The target was a MobA-like NTP transferase domain-containing protein from Eubacteriales.

Target sequence: MSVSKTIVISCAGRGTRLGLNKNKALIDIDGKPLIIRQLECMDKFDDIRIVVGYQAQEVIDLVCSYRKDITFVFNHKYKDTKTAASLSLGKKYPNDMIISLDGDLLFEPDELKKFILRDDEEAIGVCKPYTKDPVYVSTEFIDGHERAINFSRESGKYQWTGLFKIFSKKLEDGEDHVYKMITPNLPLNIIEINLKEIDTIEEYKNALLWYRNGYK

Starting minibinder sequence: MDIDKVLGLDDNDEGLSEFELNLKEFQKVVKKLALRYNITLNLDGDDVLVKVKGERTEEEIKKV

The two are predicted to dock like this:
């Protein structure tokens, strides 16, 4: 019944714009680190991979305090490479489906769980545009389903979130942004996801308020 | 080049490539993991995956 899954969480970067001199996976969200809140949505899965680079020891120590069966993937070039390179390292020898997310996203947990657990179709996670400089997603209805047909820095109905699930044999390697890596896989189904990206201190404060207000 | 001096060049790591700096951090991390956890190391060129497979027992730690 269930398609076997490989979950890749990309946590190699420095988090420079946040100004905390800290890998974003380590950021406290109301008493619990961000990466742990993500991992709590994944208790049923046994092939979880975290791509590390900046502060790898601290990320690994924290994650291993929670569960002791994670695969760590070391991006030796994390200062010179973009997230598609990290994902390409993390998706080696995968199960049937790749599920990919960045470690700087705070999700409404039931929505993330449903996205991961549903195994019947490929999809990308989208949200209403709210960040300052999003990658937009344009859609069309194809066979009665709203599907992503294009990514754009200029305009689109939705914002790209970095969250996707795609069958492993269809996903090619990339070195740049993840949206460029998966552009050849379009059209793809969309799933609207409640989340907050944490890239700046203002986004962090807003994510905390959102979390404390019941994800609203 | 002295590793200690490289560690003191936080914003300008002239003298060592990003790969060399990251490799040194990686070696320290893998050594610490191997001391405490059972691991599987999968190497593919420069690509390294480390699967954690539970904590090592005190007996297992003494073997290596």

All structures and binding outcomes were computed from modelled interfaces, and none was measured.

The first mutant, V48I, was more likely to bind than the starting design, by the model. Binder residue 48 lay in the second strand, where its backbone hydrogen-bonded to that of target Phe74. Isoleucine kept this bond and also packed against Phe74, suggesting that its extra carbon added useful nonpolar contact while its β-branched shape still suited a strand. Binder Asp47 and Leu49 lost packing with target Lys92 and Thr71, respectively. V48I was carried forward.

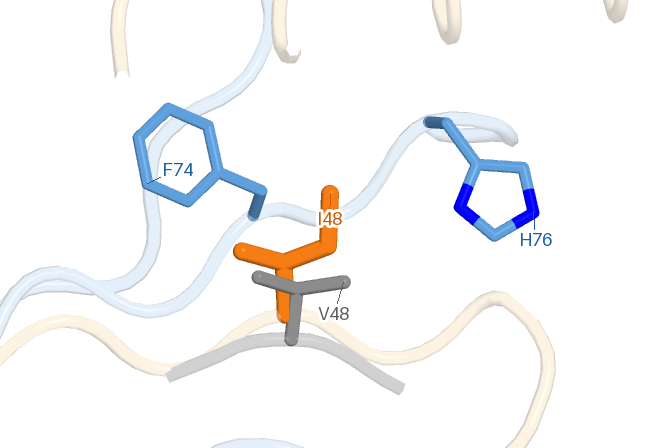
V48I is shown with the old side chain in gray, the new one in orange, and target Phe74 and His76 in blue. The close-ups each come from a single predicted structure, whose polar contacts are dashed; the text goes by what most predictions agree on, which may be fewer bonds.

Adding V29I strengthened predicted binding. In the binder's second helix, Val29 had rested against target Gln57 and Phe74. Isoleucine retained both and reached target Ala56 as well, probably filling the space between the binder helix and the target more completely. The edit was kept alongside V48I.

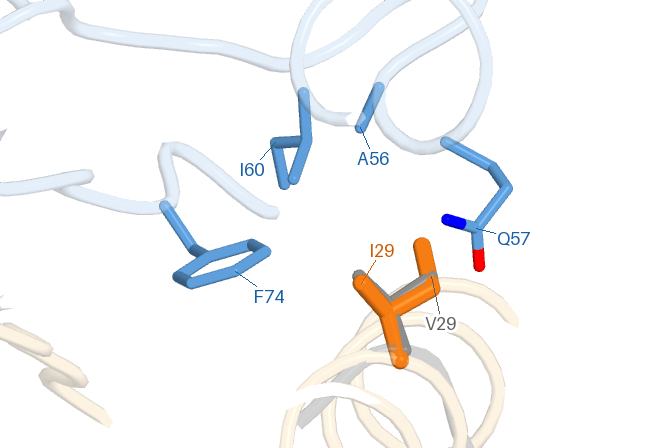
V29I is shown with target Ala56, Gln57, Ile60 and Phe74.

With G54Y, the modelled interface deteriorated sharply relative to the best design so far. Gly54, at the end of the binder's second strand, had shared a backbone hydrogen bond with target Lys68. The mutant could not be placed reliably on the target, leaving its contacts unknown. The position may have needed the small size or backbone freedom of glycine, which was retained.

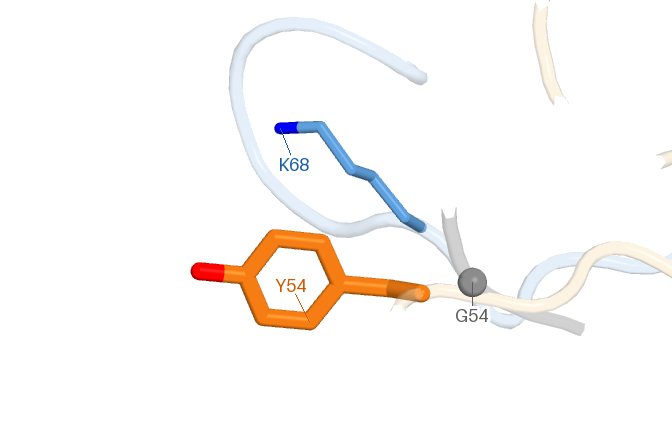
G54Y is overlaid on the earlier design's pose beside target Lys68.

The double mutant F26Y/I48E was predicted to be strongly deleterious. Phe26, in the binder's second helix, had nestled among target Gly53, Ala56, Phe74, Asn75, His76 and Tyr78, while binder Ile48 met Phe74 from the strand. No dependable binding mode emerged for the mutant. Burying a glutamate charge beside an aromatic ring could have been costly, as could fitting a hydroxyl into the crowded site at position 26. The effects were not separated, and both edits were dropped.

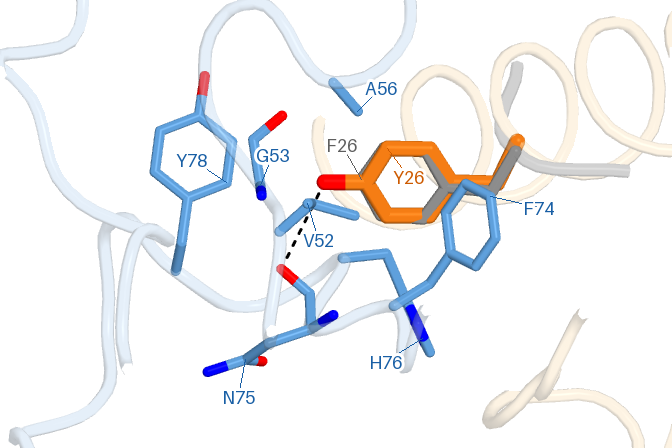
F26Y is shown among target Gly53, Ala56, Phe74, His76 and Tyr78.

L23M left predicted binding essentially unchanged. Leucine and methionine both lay against target His76 from the binder's second helix, so the flexible thioether appeared to be an adequate nonpolar substitute. Binder Val50 lost its contact with target Phe74 at no evident cost. Leu23 was retained.

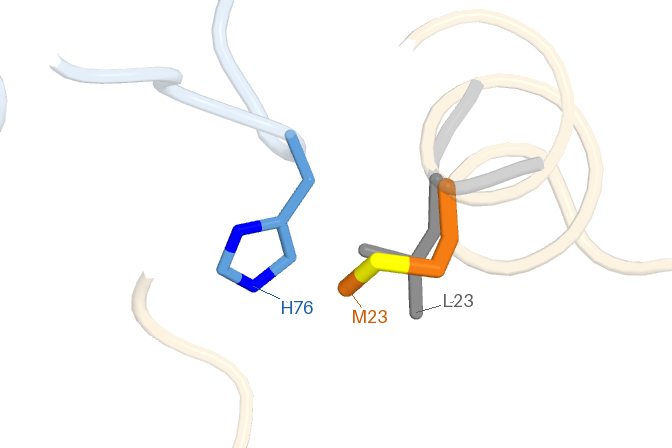
L23M is shown next to target His76.

The E18G mutant was about as likely to bind as the best design so far, by the model. Glu18, in the binder's second helix, had packed against target Lys79 and formed a salt bridge with it. Glycine made no lasting contact, while binder Asp46 gained one with target His76. The ion pair probably contributed little overall, as is common when water competes for the charges. The edit was not adopted.

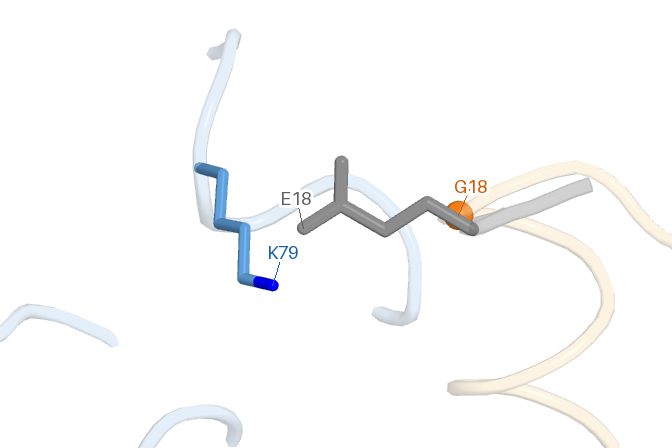
E18G is shown with target Lys79.

When L33K and Y37T were combined, the modelled interaction became much weaker. Leu33 in the binder's second helix had covered target Ile60, and Tyr37 in its first strand had leaned on target Cys64 and Lys68. The model found no trustworthy arrangement for this mutant. A charge facing Ile60 and the loss of the long aromatic side chain were both plausible causes, and neither edit was kept.

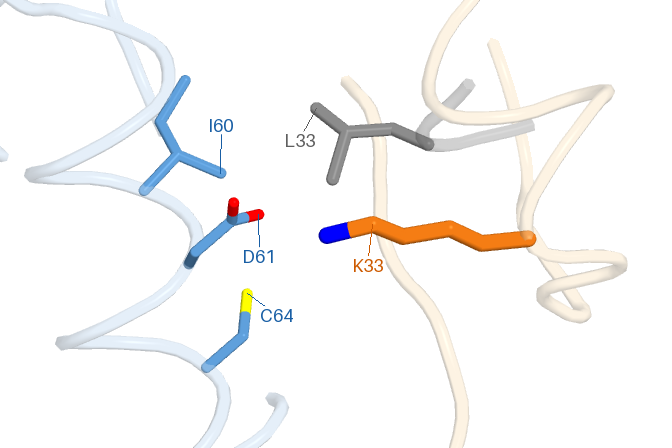
L33K is superimposed on the earlier design's pose with target Ile60, Asp61 and Cys64.

D46W made the design far less likely to bind, by the model. Binder Asp46 sat in a loop and only grazed target His76, and the mutant's position on the target was uncertain, so the contacts did not explain the loss. Tryptophan may have been too bulky there, or the loop may have relied on aspartate for its shape. The edit was discarded.

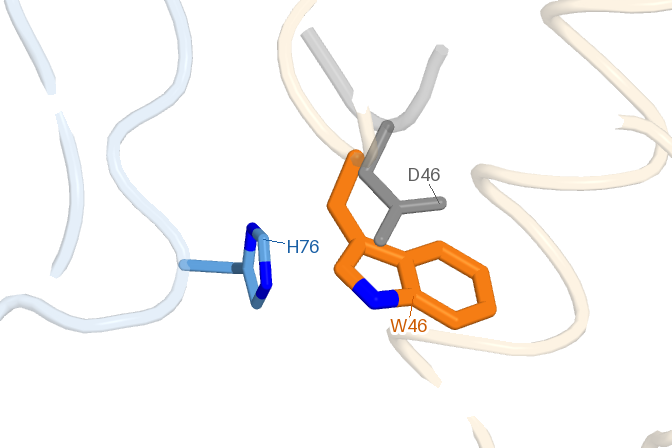
D46W in the binder is shown near target His76.

For L33Q, predicted binding was much weaker. Glutamine still touched target Ile60, as leucine had, so the likely difference was chemical: a polar amide made a poor partner for a hydrocarbon side chain. This suggested that the lysine at binder position 33 could have contributed to the earlier L33K/Y37T result, although it did not show that Y37T was harmless. Leu33 stayed.

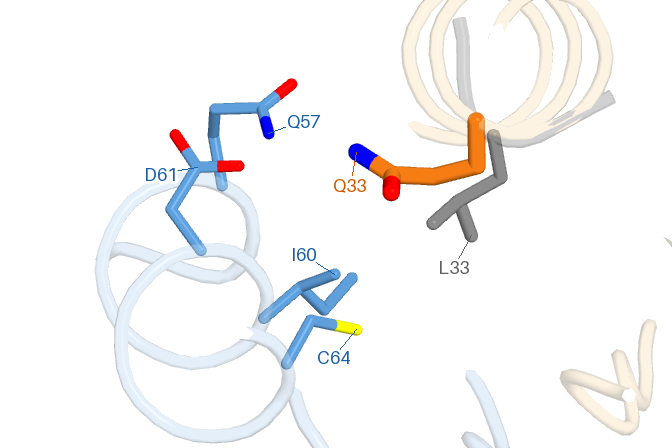
L33Q is shown with target Gln57, Ile60, Asp61 and Cys64.

D47N was predicted to be neutral. Asp47, in the binder's second strand, had contacted target Leu89 and formed a salt bridge with target Lys92. The similarly shaped but uncharged asparagine kept only the Leu89 contact. The charge seemed dispensable, perhaps because binder Asp44 also paired with Lys92. The edit was not carried forward.

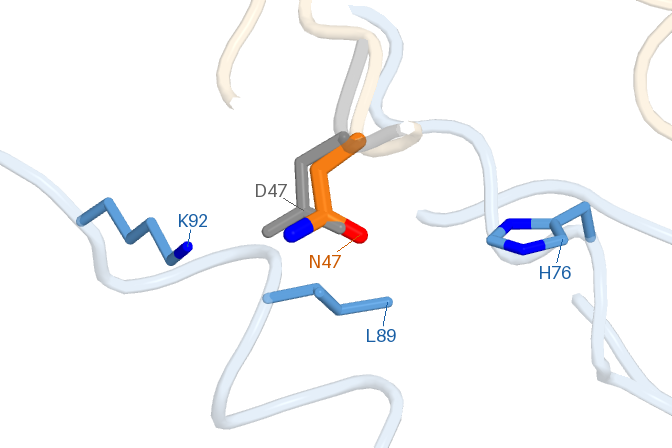
D47N is shown with target His76, Leu89 and Lys92.

After A34Y, the modelled interface neither improved nor deteriorated. Neither alanine nor tyrosine at this position in the binder's second helix engaged the target consistently, so the ring presumably pointed away from the interface. Binder Asp46 gained a contact with target His76 without apparent benefit, and Ala34 was retained.

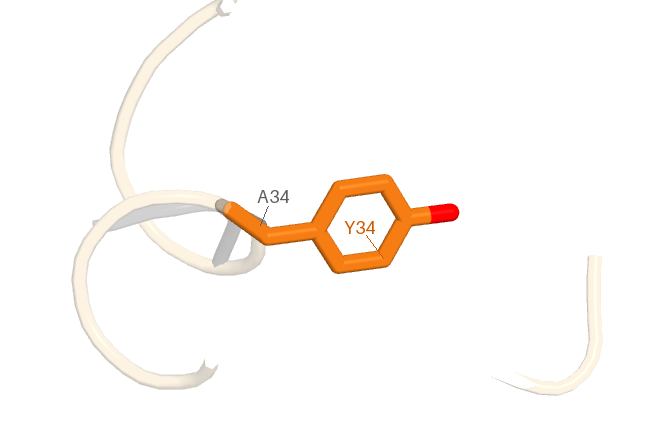
A34Y is shown with no target residue near enough to be drawn.

The F26L mutant had weaker predicted binding than the best design so far. Of the target residues that had surrounded the phenylalanine ring, leucine reached only Phe74. The losses spread along the binder helix: Glu18 lost its salt bridge to target Lys79, Asn22 its hydrogen bond to the target His76 backbone, and Ile29 its contact with target Ala56. A new salt bridge from binder Asp46 to target Lys77 did not compensate. A flat ring at position 26 seemed to help seat the whole helix, and the edit was rejected.

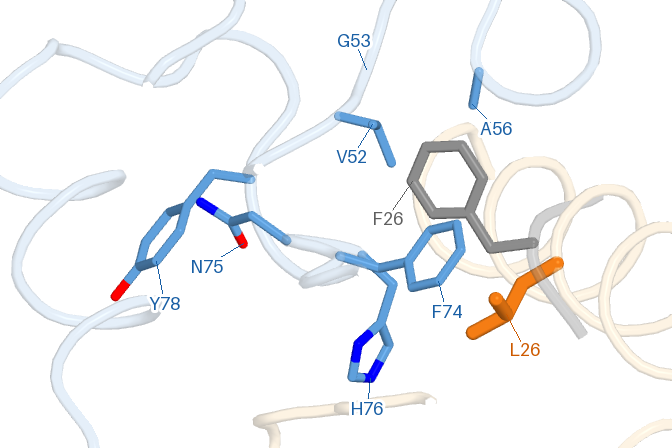
F26L is shown among target Gly53, Ala56, Phe74, His76 and Tyr78.

D44Y weakened the modelled interaction. Asp44, in the binder's first strand, had formed a salt bridge with target Lys92, which tyrosine replaced with packing against target Lys92 and Tyr93. Charge pairing appeared to be worth more here than aromatic contact, although the added bulk may also have mattered. Asp44 was kept.

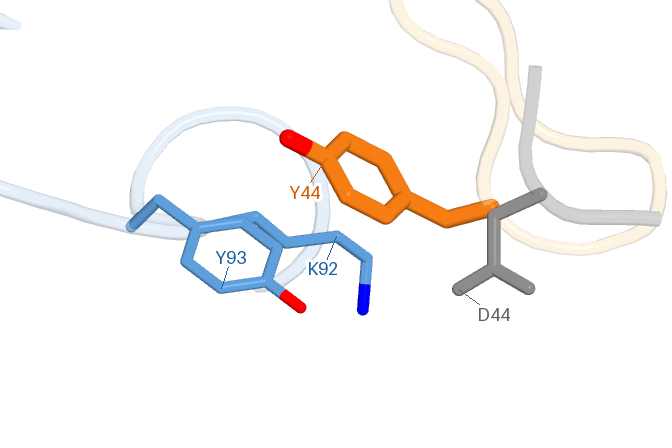
D44Y is shown beside target Lys92 and Tyr93.

Together, F26H and L49M were predicted to be beneficial. Histidine packed less widely than phenylalanine, but it stayed against target Phe74 and His76 and added hydrogen bonds to His76 and the backbone of target Gly53. Met49, in the binder's second strand, touched target Thr71 and Val73 just as leucine had. Target His76 also gained a backbone hydrogen bond from binder Asp46 and packing from binder Ile48, while binder Val50 lost contact with target Phe74. An imidazole plausibly suited this partly polar site by combining a flat ring with hydrogen-bonding nitrogens, but neither edit was tested alone, so the gain belonged to the pair. Both were carried forward.

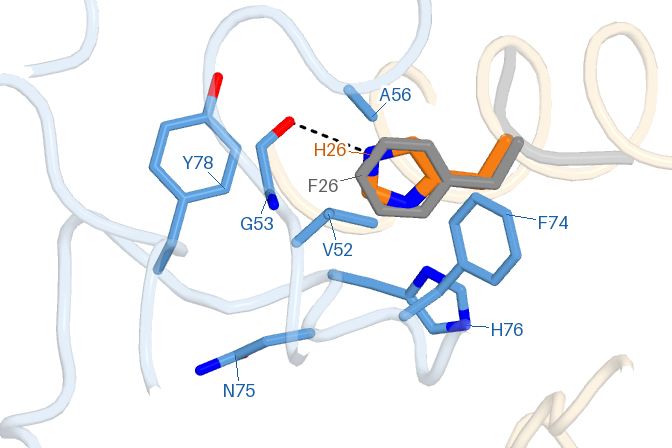
F26H is shown among target Gly53, Ala56, Phe74, His76 and Tyr78.

E55P made no appreciable difference to predicted binding relative to the new best design so far. In the loop after the binder's second strand, proline lay against target Lys68 as glutamate had. The position apparently tolerated both loss of charge and a stiffer backbone. Glu55 was retained.

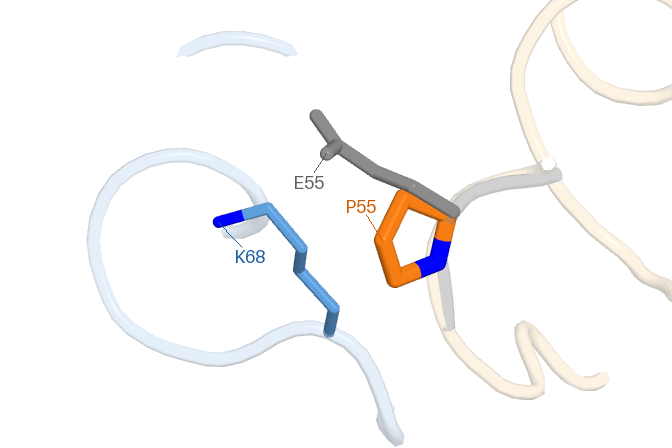
E55P is shown next to target Lys68.

In the I29V/K51R mutant, the modelled interaction held roughly steady. Returning to valine removed the contact with target Ala56. In the binder's second strand, Lys51 had hydrogen-bonded to the backbones of target Asp46 and Asp69, and arginine kept only the former bond. Given the earlier gain from V29I, these contacts did not explain the result. Isoleucine may have mattered less once His26 and Met49 were present, or arginine may have offset its loss. Neither edit was adopted.

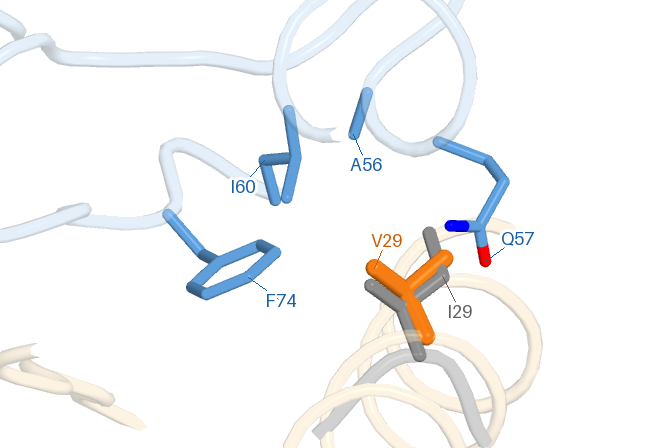
I29V is shown with target Ala56, Gln57, Ile60 and Phe74.

E55D was predicted to have a neutral effect. The shorter aspartate preserved the binder loop's contact with target Lys68 and added a salt bridge to it. Taken with the proline mutant, this suggested that charge pairing at position 55 counted for little. Glu55 again stayed in place.

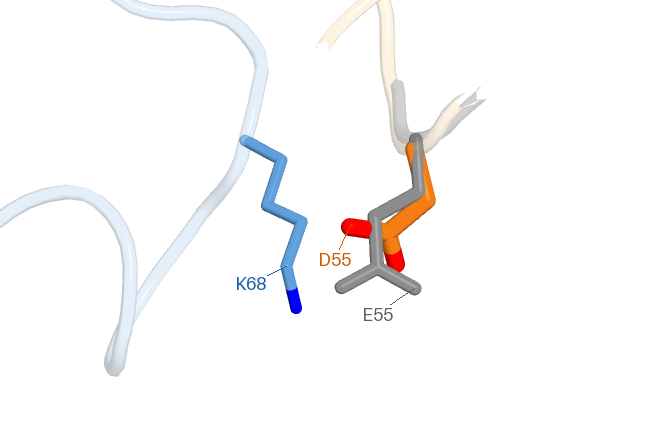
E55D is shown with target Lys68.

Combining N22S with K32I left the design about equally likely to bind, by the model. Both positions lay in the binder's second helix. Serine still touched target His76 but lost asparagine's hydrogen bond to that residue's backbone, along with its packing against target Tyr78. Binder His26 gained contact with Tyr78, possibly in compensation. Residue 32 only brushed target Gln57, whether as lysine or isoleucine. The pair was not kept.

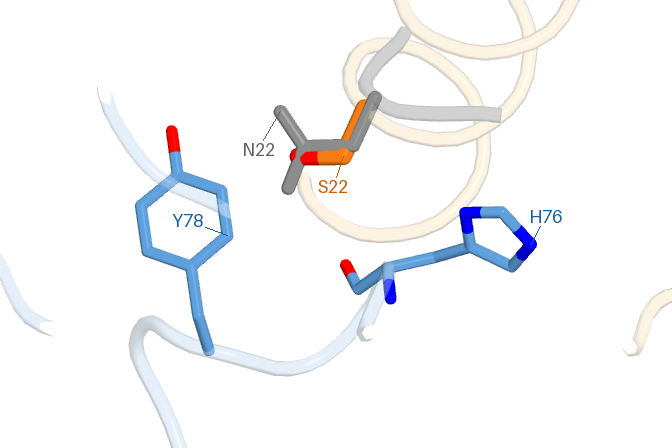
N22S is shown with target His76 and Tyr78.

The best design overall carried F26H, V29I, V48I and L49M. Its predicted binding was much stronger than that of the starting design, and its interface was modelled with confidence.

Final minibinder sequence: MDIDKVLGLDDNDEGLSEFELNLKEHQKIVKKLALRYNITLNLDGDDIMVKVKGERTEEEIKKV

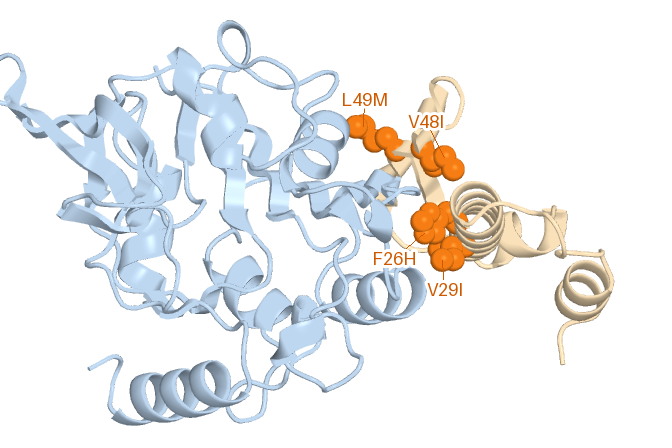
The whole final complex is shown with the target in pale blue, the binder in pale orange, and the side chains that differ from the start as orange spheres.

Overall, the predictions favored a binder that paired a strand with the target and laid a helix alongside it. Binder Ile48, Val50, Val52 and Gly54 made backbone hydrogen bonds to target Phe74, Phe72, Ile70 and Lys68, respectively. The preferred nonpolar side chains were isoleucine at 48 against target Phe74, leucine at 33 against target Ile60 and, less consistently, isoleucine at 29 reaching target Ala56. Position 26 called for a flat ring beside target Phe74 and His76, and fared best as a hydrogen-bonding histidine accompanied by binder Met49. At 44, the model preferred an aspartate paired with target Lys92.

The edits tried at binder positions 18, 22, 23, 32, 34, 47, 51 and 55 were tolerated, some only as tested in pairs, and salt bridges from 18, 47 and 55 made little predicted difference. The predictions argued against a polar side chain at 33, leucine at 26, and large aromatic residues in place of binder Asp44, Asp46 or Gly54. They also disfavored the F26Y/I48E and L33K/Y37T combinations, each of which put a charge where the target presented a nonpolar surface.